# Reading a nanobody interface on homogentisate 1,2-dioxygenase

The target is homogentisate 1,2-dioxygenase from an unclassified Sphingomonas, possibly just one domain of the protein. Its site combines strands with neighbouring loops and offers both nonpolar side chains and acidic groups. The binder is a 117-residue nanobody.

Target sequence: MPLPLGQRVEVKLLSMASVDFDVAPEGTAPGREGGLLMLVVPAPGRYRVMLGGPAWIDLVAAGKPLASVGHDHGPACSGIRKMVDFQLAAGRYTLQLSGAQTATIAVMVVPVVNEGNQ

Starting nanobody: DVQLVESGGGVVQPGGSLRLSCVASGYSVSNAVSGWYRQAPGKEREKVAHISFDGSTNYADSAKGRFTISRDESKNTVYLQMNSLRPEDTAAYYCRAMLFLLSAVYWGQGTLVTVSS

In silico complex, binder last:
């Protein structure tokens, strides 16, 4: 079941050893948690992956990690701890989360619009 | 409900081949990460291979070049083709599925592979 776009989802994580990562994860300290999510991108564009807590983000297609095109922390009052942007073609992607210290993490993925109007 | 049923194990001579099958029900294999694990007597269970929902594959070093994981979506089945088998490949082989968002891991009951003269 793919991750719905534009919605905040609370994702259950597993121990890092239980996750069949496609690319080597970061955050391998003992007791860390991770997970895999299926992302379906309906149209080419810039997409922002946002987390409500600290974790590593890798976006994977065809067994290869994609380079991000930007990253930052969310505004202090927003509840967003990490944001990473990717320029994506339409298609299916594995979103890898790793190195989390909690059993769950909030995730949201949105298309980035109006960037040229800043 | 989710069910994984393995088959294809048996006794084979060194250098031989076997094809393991894992028939899934209760979900589509195209929407999961599927893998094969094995456990030899006295050893910990170890990963052999996995296949992601997009068809990308990963192998343990011990399996590279000899084993191939694949799936057939029309039969909702995951395969492990094992070639050039060695006595150290003797183990119980387990199919595993990981479903997204539920963080649920499911195991089959296992199929025994014995490589001996």
């Amino acid at each position: 079941m793919p991750l719905p776009l534009g919605q905040r989802v609370e994702v259950k994580l597993l121990s890092m050893a239980s996750v069949d990562f496609d690319v080597a994860p970061e955050g391998t300290a003992p007791g860390r948690e991770g997970g895999l999510l299926m992302l379906v991108v309906p149209a080419p564009g810039r997409y922002r992956v946002m987390l409500g807590g600290p974790a590593w983000i890798d976006l994977v297609a065809a067994g290869k990690p994609l380079a991000s095109v930007g990253h930052d922390h969310g505004p202090a009052c927003s509840g967003i701890r990490k944001m990473v942007d990717f320029q994506l073609a339409a298609g299916r992607y594995t979103l890898q989360l790793s190195g989390a210290q909690t059993a769950t993490i909030a995730v949201m993925v949105v298309p980035v619009v109006n960037e040229g109007n800043q | 409900d989710v069910q994984l049923v393995e088959s294809g194990g048996g006794v084979v001579q060194p250098g031989g081949s076997l094809r393991l099958s894992c028939v899934a029900s209760g979900y589509s294999v195209s929407n999961a990460v599927s893998g094969w694990y094995r456990q030899a007597p006295g050893k910990e269970r170890e990963k052999v291979a996995h296949i992601s929902f997009d068809g990308s594959t990963n192998y343990a070093d011990s399996a590279k070049g000899r084993f191939t994981i694949s799936r057939d979506e029309s039969k909702n089945t995951v395969y492990l083709q094992m070639n050039s088998l060695r006595p150290e490949d003797t183990a119980a082989y387990y199919c595993r599925a990981m479903l997204f968002l539920l963080s649920a891991v499911y195991w089959g009951q296992g199929t025994l592979v014995t490589v001996s003269s």

Residues are numbered sequentially along each chain, without an antibody numbering scheme. At the start, the binder's CDR3 lies against target Leu14, Val19, Leu36, Leu37 and Met38, while CDR2 reaches target Asp20, Asp22 and Thr94. All structures and binding effects here are computed, and none is measured. Each round tests one mutation in the binder's parent sequence, the best design so far.

## Round 1: Phe53→Ile

Problem: What does Phe53→Ile do in CDR2?

Solution: It is predicted to weaken binding. Phe53 rests against target Met38 and Thr94, whereas isoleucine reaches only Met38. Hydrogen bonds rearrange elsewhere, and binder Leu101 loses touch with target Leu37. A flat ring probably covers this surface better than a short, branched side chain. Phe53 stays.

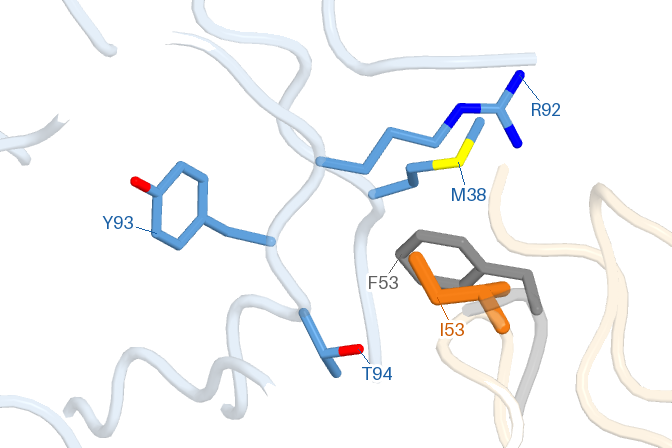
Phe53→Ile beside target Met38 and Thr94, with the old side chain gray, the new one orange and target residues blue. Throughout, dashed lines are the polar contacts of just the one model drawn; the description keeps to bonds found in a majority of the models.

## Round 2: Ser52→Tyr

Problem: How does the neighbouring CDR2 mutation Ser52→Tyr fare?

Solution: Predicted binding is essentially unchanged. Serine hydrogen-bonds to target Asp22. Tyrosine instead lies along Asp20, Phe21 and Asp22 and bonds to the backbone of the first two. Binder His50 and Ser56 give up hydrogen bonds, however, so gains and losses may cancel. The parent sequence keeps serine.

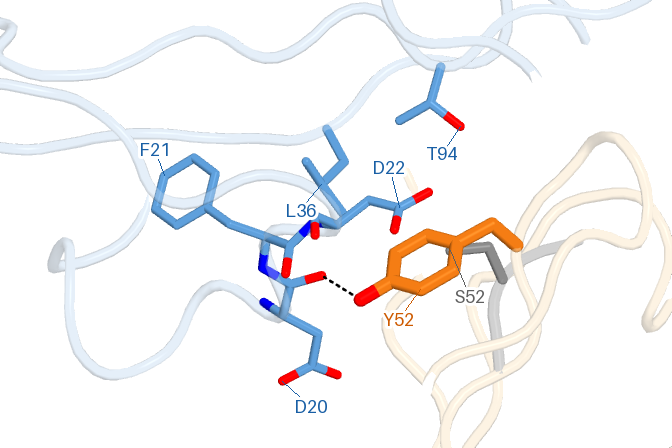
Ser52→Tyr with target Asp20, Phe21 and Asp22.

## Round 3: Phe100→Tyr

Problem: What follows when Phe100→Tyr adds a hydroxyl to a CDR3 ring?

Solution: The mutation is predicted to improve binding. Both rings sit against target Leu36, Leu37 and Met38, and no hydrogen bond appears for the hydroxyl. Binder Val33 now touches target Asp20, while binder His50 loses its bond to that residue's backbone. These small shifts do not clearly explain the gain. Tyr100 joins the parent sequence.

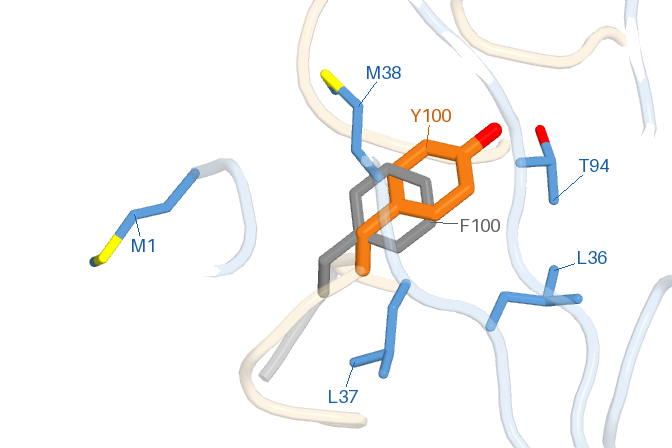
Phe100→Tyr beside target Leu36, Leu37 and Met38.

## Round 4: Met98→Leu

Problem: What is the effect of Met98→Leu in CDR3?

Solution: In this parent sequence, it is predicted to impair binding. Methionine spans target Leu14, Val19 and Leu36, but leucine meets only Leu36. Binder Tyr100 also loses Leu36, while binder Val33 and Phe53 move onto it. The shorter side chain seems to leave the nonpolar patch partly uncovered in this arrangement. Met98 is retained.

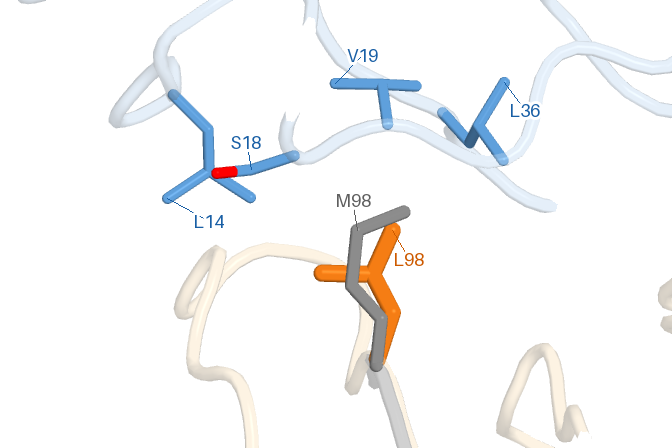
Met98→Leu with target Leu14, Val19 and Leu36.

## Round 5: Phe53→Trp

Problem: How does a larger ring, Phe53→Trp, compare?

Solution: Binding is predicted to weaken. In the current parent sequence, Phe53 covers target Met38, Arg92, Tyr93 and Thr94. Tryptophan keeps Met38, Arg92 and Tyr93 and swaps the close packing with Thr94 for a hydrogen bond. That exchange may be a poor one, though such similar contacts leave the cause uncertain. The mutation is dropped.

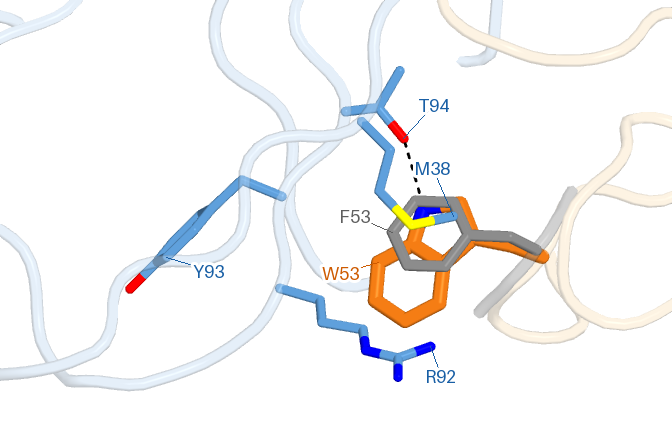
Phe53→Trp beside target Met38, Arg92, Tyr93 and Thr94.

## Round 6: Ser103→Asn

Problem: What happens with Ser103→Asn in CDR3?

Solution: Asparagine is predicted to strengthen binding. Serine hydrogen-bonds to the backbone of target Lys12 and touches Lys12 and Leu14. Asparagine keeps that bond, adds one to the backbone of Leu36, and nestles against Leu14 and Gly35. Its longer amide side chain can both donate and accept hydrogen bonds, which plausibly lets it bridge two target strands. Asn103 is carried forward.

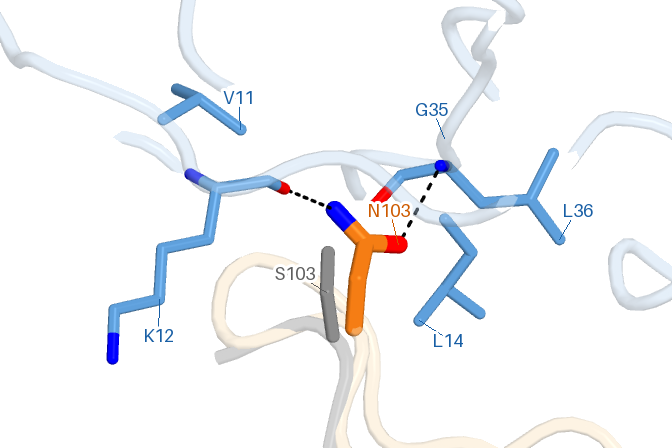
Ser103→Asn among target Lys12, Leu14, Gly35 and Leu36.

## Round 7: Met98→Leu

Problem: What does Met98→Leu do in the parent sequence that carries Asn103?

Solution: Here it is predicted to improve binding. Leucine now reaches target Leu14, Val19 and Leu36, just as methionine does, and binder Asn31 gains a hydrogen bond to the backbone of target Met1.

Only Ser103→Asn separates this design from the one in round 4. Asn103 may hold CDR3 where leucine, which has less flexibility to lose on binding, can fill the patch. A mutation's effect can depend on its neighbours. Leu98 enters the parent sequence.

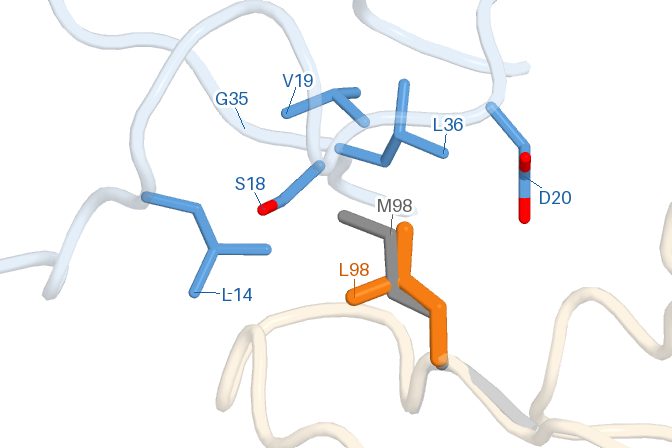
Met98→Leu beside target Leu14, Val19, Gly35 and Leu36.

## Round 8: Phe53→Leu

Problem: How does the design respond to Phe53→Leu?

Solution: The mutation is predicted to impair binding. Leucine retains target Met38 and Arg92 but falls short of Tyr93 and Thr94. Binder His50 trades its hydrogen bond with target Asp22 for one with the Phe21 backbone. Like isoleucine and tryptophan, leucine does not lie against Thr94 as phenylalanine does, suggesting that shape matters beyond hydrophobicity. Phe53 remains.

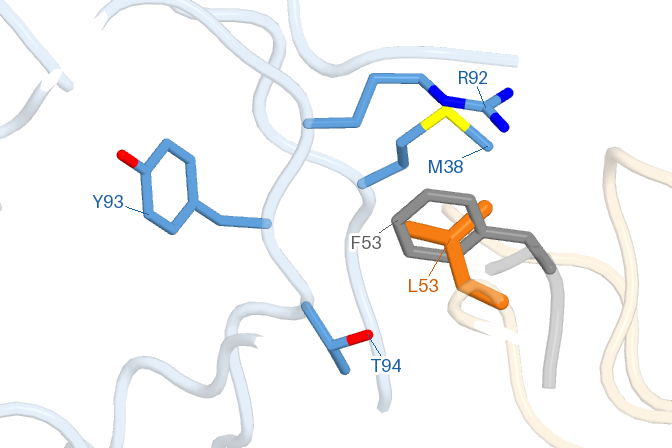
Phe53→Leu with target Met38, Arg92, Tyr93 and Thr94.

## Round 9: Tyr100→Asp

Problem: What comes of introducing a charge with Tyr100→Asp?

Solution: It is predicted to weaken binding greatly. Tyrosine's contacts with target Leu36, Leu37 and Met38 all vanish, and aspartate instead touches Met1 and hydrogen-bonds to its backbone. Binder Asn31 loses its own bond there. A small carboxylate, costly to strip of water, is probably a poor substitute for a ring on this largely nonpolar strand. Tyr100 stays.

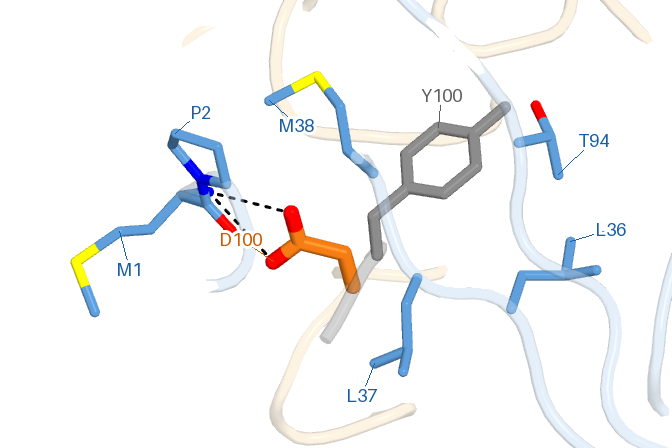
Tyr100→Asp near target Met1, Leu36, Leu37 and Met38.

## Round 10: Leu98→Tyr

Problem: What does an aromatic side chain do at position 98, as in Leu98→Tyr?

Solution: Binding is predicted to be severely impaired. Tyrosine keeps target Leu14 and Leu36 and bonds to the Leu36 backbone, but loses Val19. The salt bridge from binder Lys47 to target Asp20 breaks, as does the main-chain hydrogen bond between binder Leu101 and target Leu36. The ring appears too bulky to settle here without disturbing its surroundings. Leucine is kept.

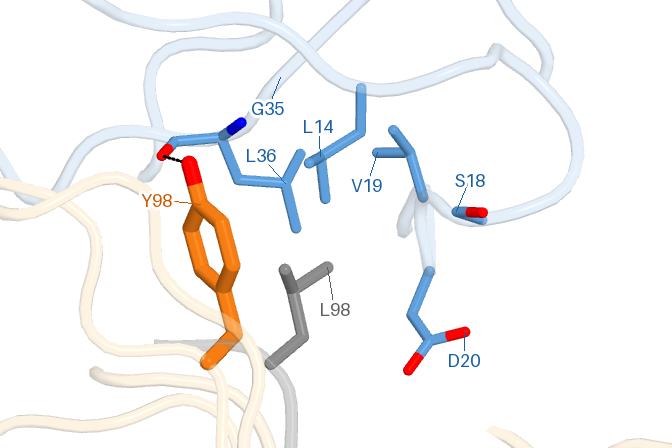
Leu98→Tyr with target Leu14, Val19, Asp20 and Leu36.

## Round 11: Tyr100→Val

Problem: How does the small, nonpolar replacement Tyr100→Val perform?

Solution: Valine is predicted to weaken binding sharply. It touches target Leu36 but cannot reach Leu37 or Met38 as tyrosine does, and the salt bridge between binder Lys47 and target Asp20 disappears. Since valine and aspartate both fare badly, this position seems to need the breadth of a ring. The parent sequence is unchanged.

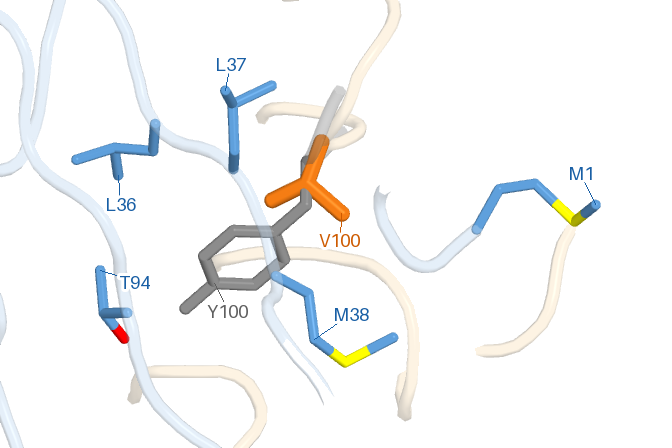
Tyr100→Val beside target Leu36, Leu37 and Met38.

## Round 12: Leu101→Ser

Problem: What results from Leu101→Ser in CDR3?

Solution: The mutation is predicted to leave binding about the same. Leucine contacts target Met1, Leu3 and Leu37. Serine keeps Leu37 and the main-chain bond to Leu36, and hydrogen-bonds to the backbones of Met1 and Met38. These new bonds may offset the reduced nonpolar contact and the loss of binder Asn31's bond to Met1. Leu101 stays.

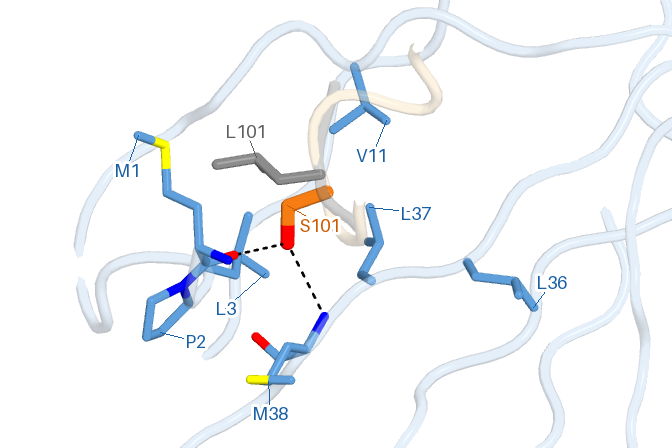
Leu101→Ser among target Met1, Leu3, Leu36, Leu37 and Met38.

## Round 13: Asn31→Asp

Problem: What does Asn31→Asp do in CDR1?

Solution: No appreciable change in binding is predicted. Both side chains hydrogen-bond to the backbone of target Met1, and the other contacts hold steady. The two residues are nearly the same shape, and the added charge seems to matter little here. Asn31 is retained.

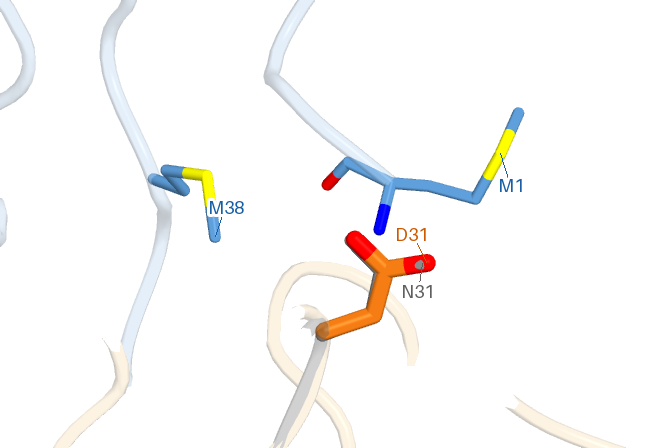
Asn31→Asp with target Met1 and Met38.

## Round 14: Leu101→Trp

Problem: What is the outcome of enlarging position 101 with Leu101→Trp?

Solution: It is predicted to impair binding substantially. Tryptophan touches only target Met1, giving up leucine's contacts with Leu3 and Leu37 and the main-chain hydrogen bond to Leu36. Binder Asn31 also loses its bond to Met1. The large indole probably pushes this part of CDR3 away from the strand. The mutation is discarded.

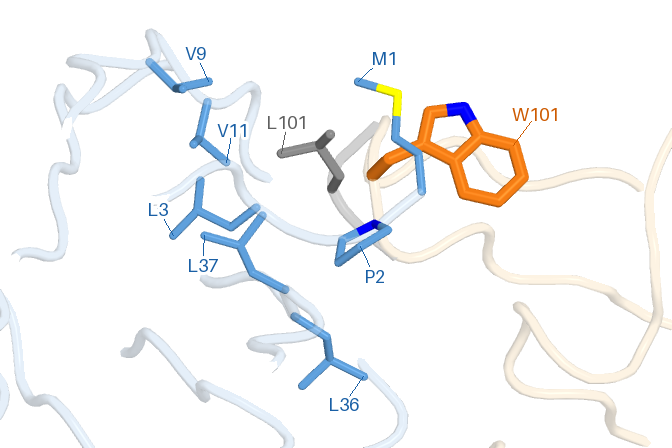
Leu101→Trp near target Met1, Leu3, Leu36 and Leu37.

## Round 15: Leu98→Ile

Problem: How does the isomer swap Leu98→Ile turn out?

Solution: Binding is predicted to weaken markedly. Isoleucine holds on to target Leu14 but misses Val19 and Leu36. Binder Tyr100 also loses target Leu37, and binder Leu101 loses target Met1. Branching close to the backbone may spoil the fit of the loop. Every unfavorable variant at this position has lacked the Val19 contact. Leu98 remains.

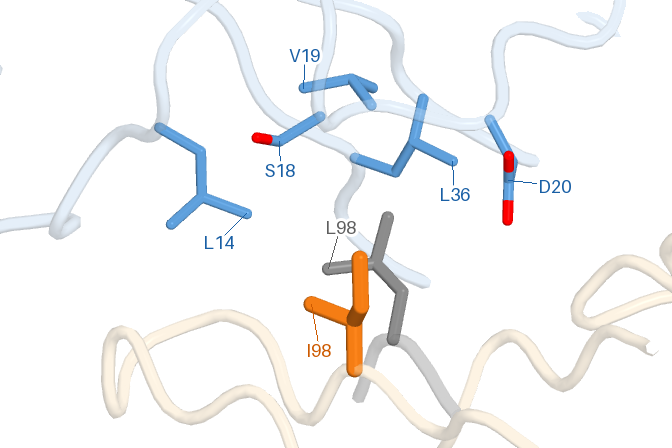
Leu98→Ile beside target Leu14, Val19 and Leu36.

## Round 16: Leu101→Ile

Problem: What does the same swap do at position 101, Leu101→Ile?

Solution: It is predicted to weaken binding greatly. Isoleucine preserves target Leu3, Leu37 and the main-chain bond to Leu36, merely exchanging Met1 for Pro2. That modest shift does not explain so large an effect, although branching near the backbone might strain the loop. The parent sequence keeps leucine.

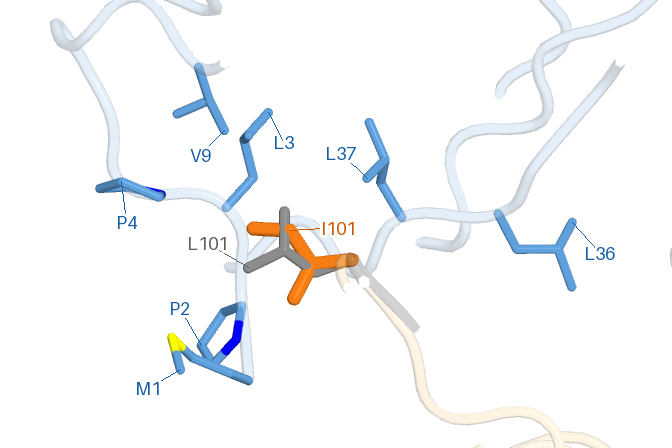
Leu101→Ile with target Met1, Pro2, Leu3 and Leu37.

## The resulting design

The best design carries Phe100→Tyr, Ser103→Asn and Met98→Leu, all in CDR3. It is predicted to bind far more strongly than the starting nanobody, and its interface is modelled with confidence.

Final nanobody: DVQLVESGGGVVQPGGSLRLSCVASGYSVSNAVSGWYRQAPGKEREKVAHISFDGSTNYADSAKGRFTISRDESKNTVYLQMNSLRPEDTAAYYCRALLYLLNAVYWGQGTLVTVSS

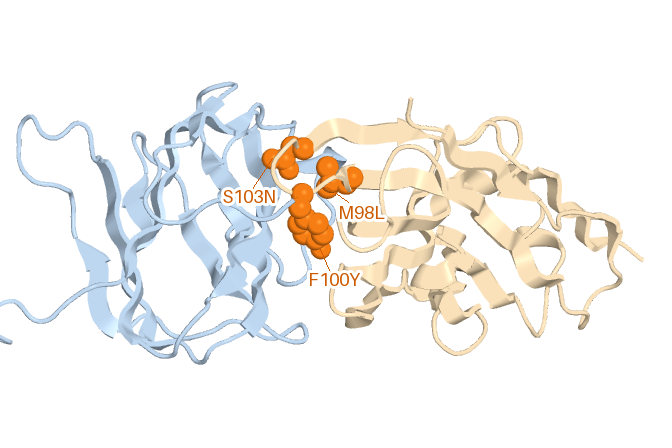
The final complex, with the target pale blue, the binder pale orange and side chains that differ from the start as orange spheres.

## What this target wants from a binder

The predictions favor close coverage of the target's nonpolar surface. Binder position 98 should span target Leu14, Val19 and Leu36, which leucine does best once Asn103 links the backbones of target Lys12 and Leu36. Position 100 needs a ring, preferably tyrosine, across target Leu36, Leu37 and Met38. Phenylalanine is the favored residue at 53, covering target Met38 and Arg92 to Thr94. At 101, leucine and serine do about equally well, both reaching target Met1 and Leu37 while keeping the main-chain bond to Leu36.

Polar contacts complete the modelled interface. Binder Tyr37, Lys47 and Arg96 engage target Asp20, while binder His50, Ser52 and Asn58 hydrogen-bond to target Asp22. Of these, only position 52 is varied, and it tolerates tyrosine, much as position 31 tolerates aspartate.

The predictions argue against aspartate or valine at 100, tyrosine at 98, tryptophan at 53 or 101, leucine at 53, and isoleucine at 53, 98 or 101. They favor side chains whose shape fits each patch over ones that are merely large or hydrophobic.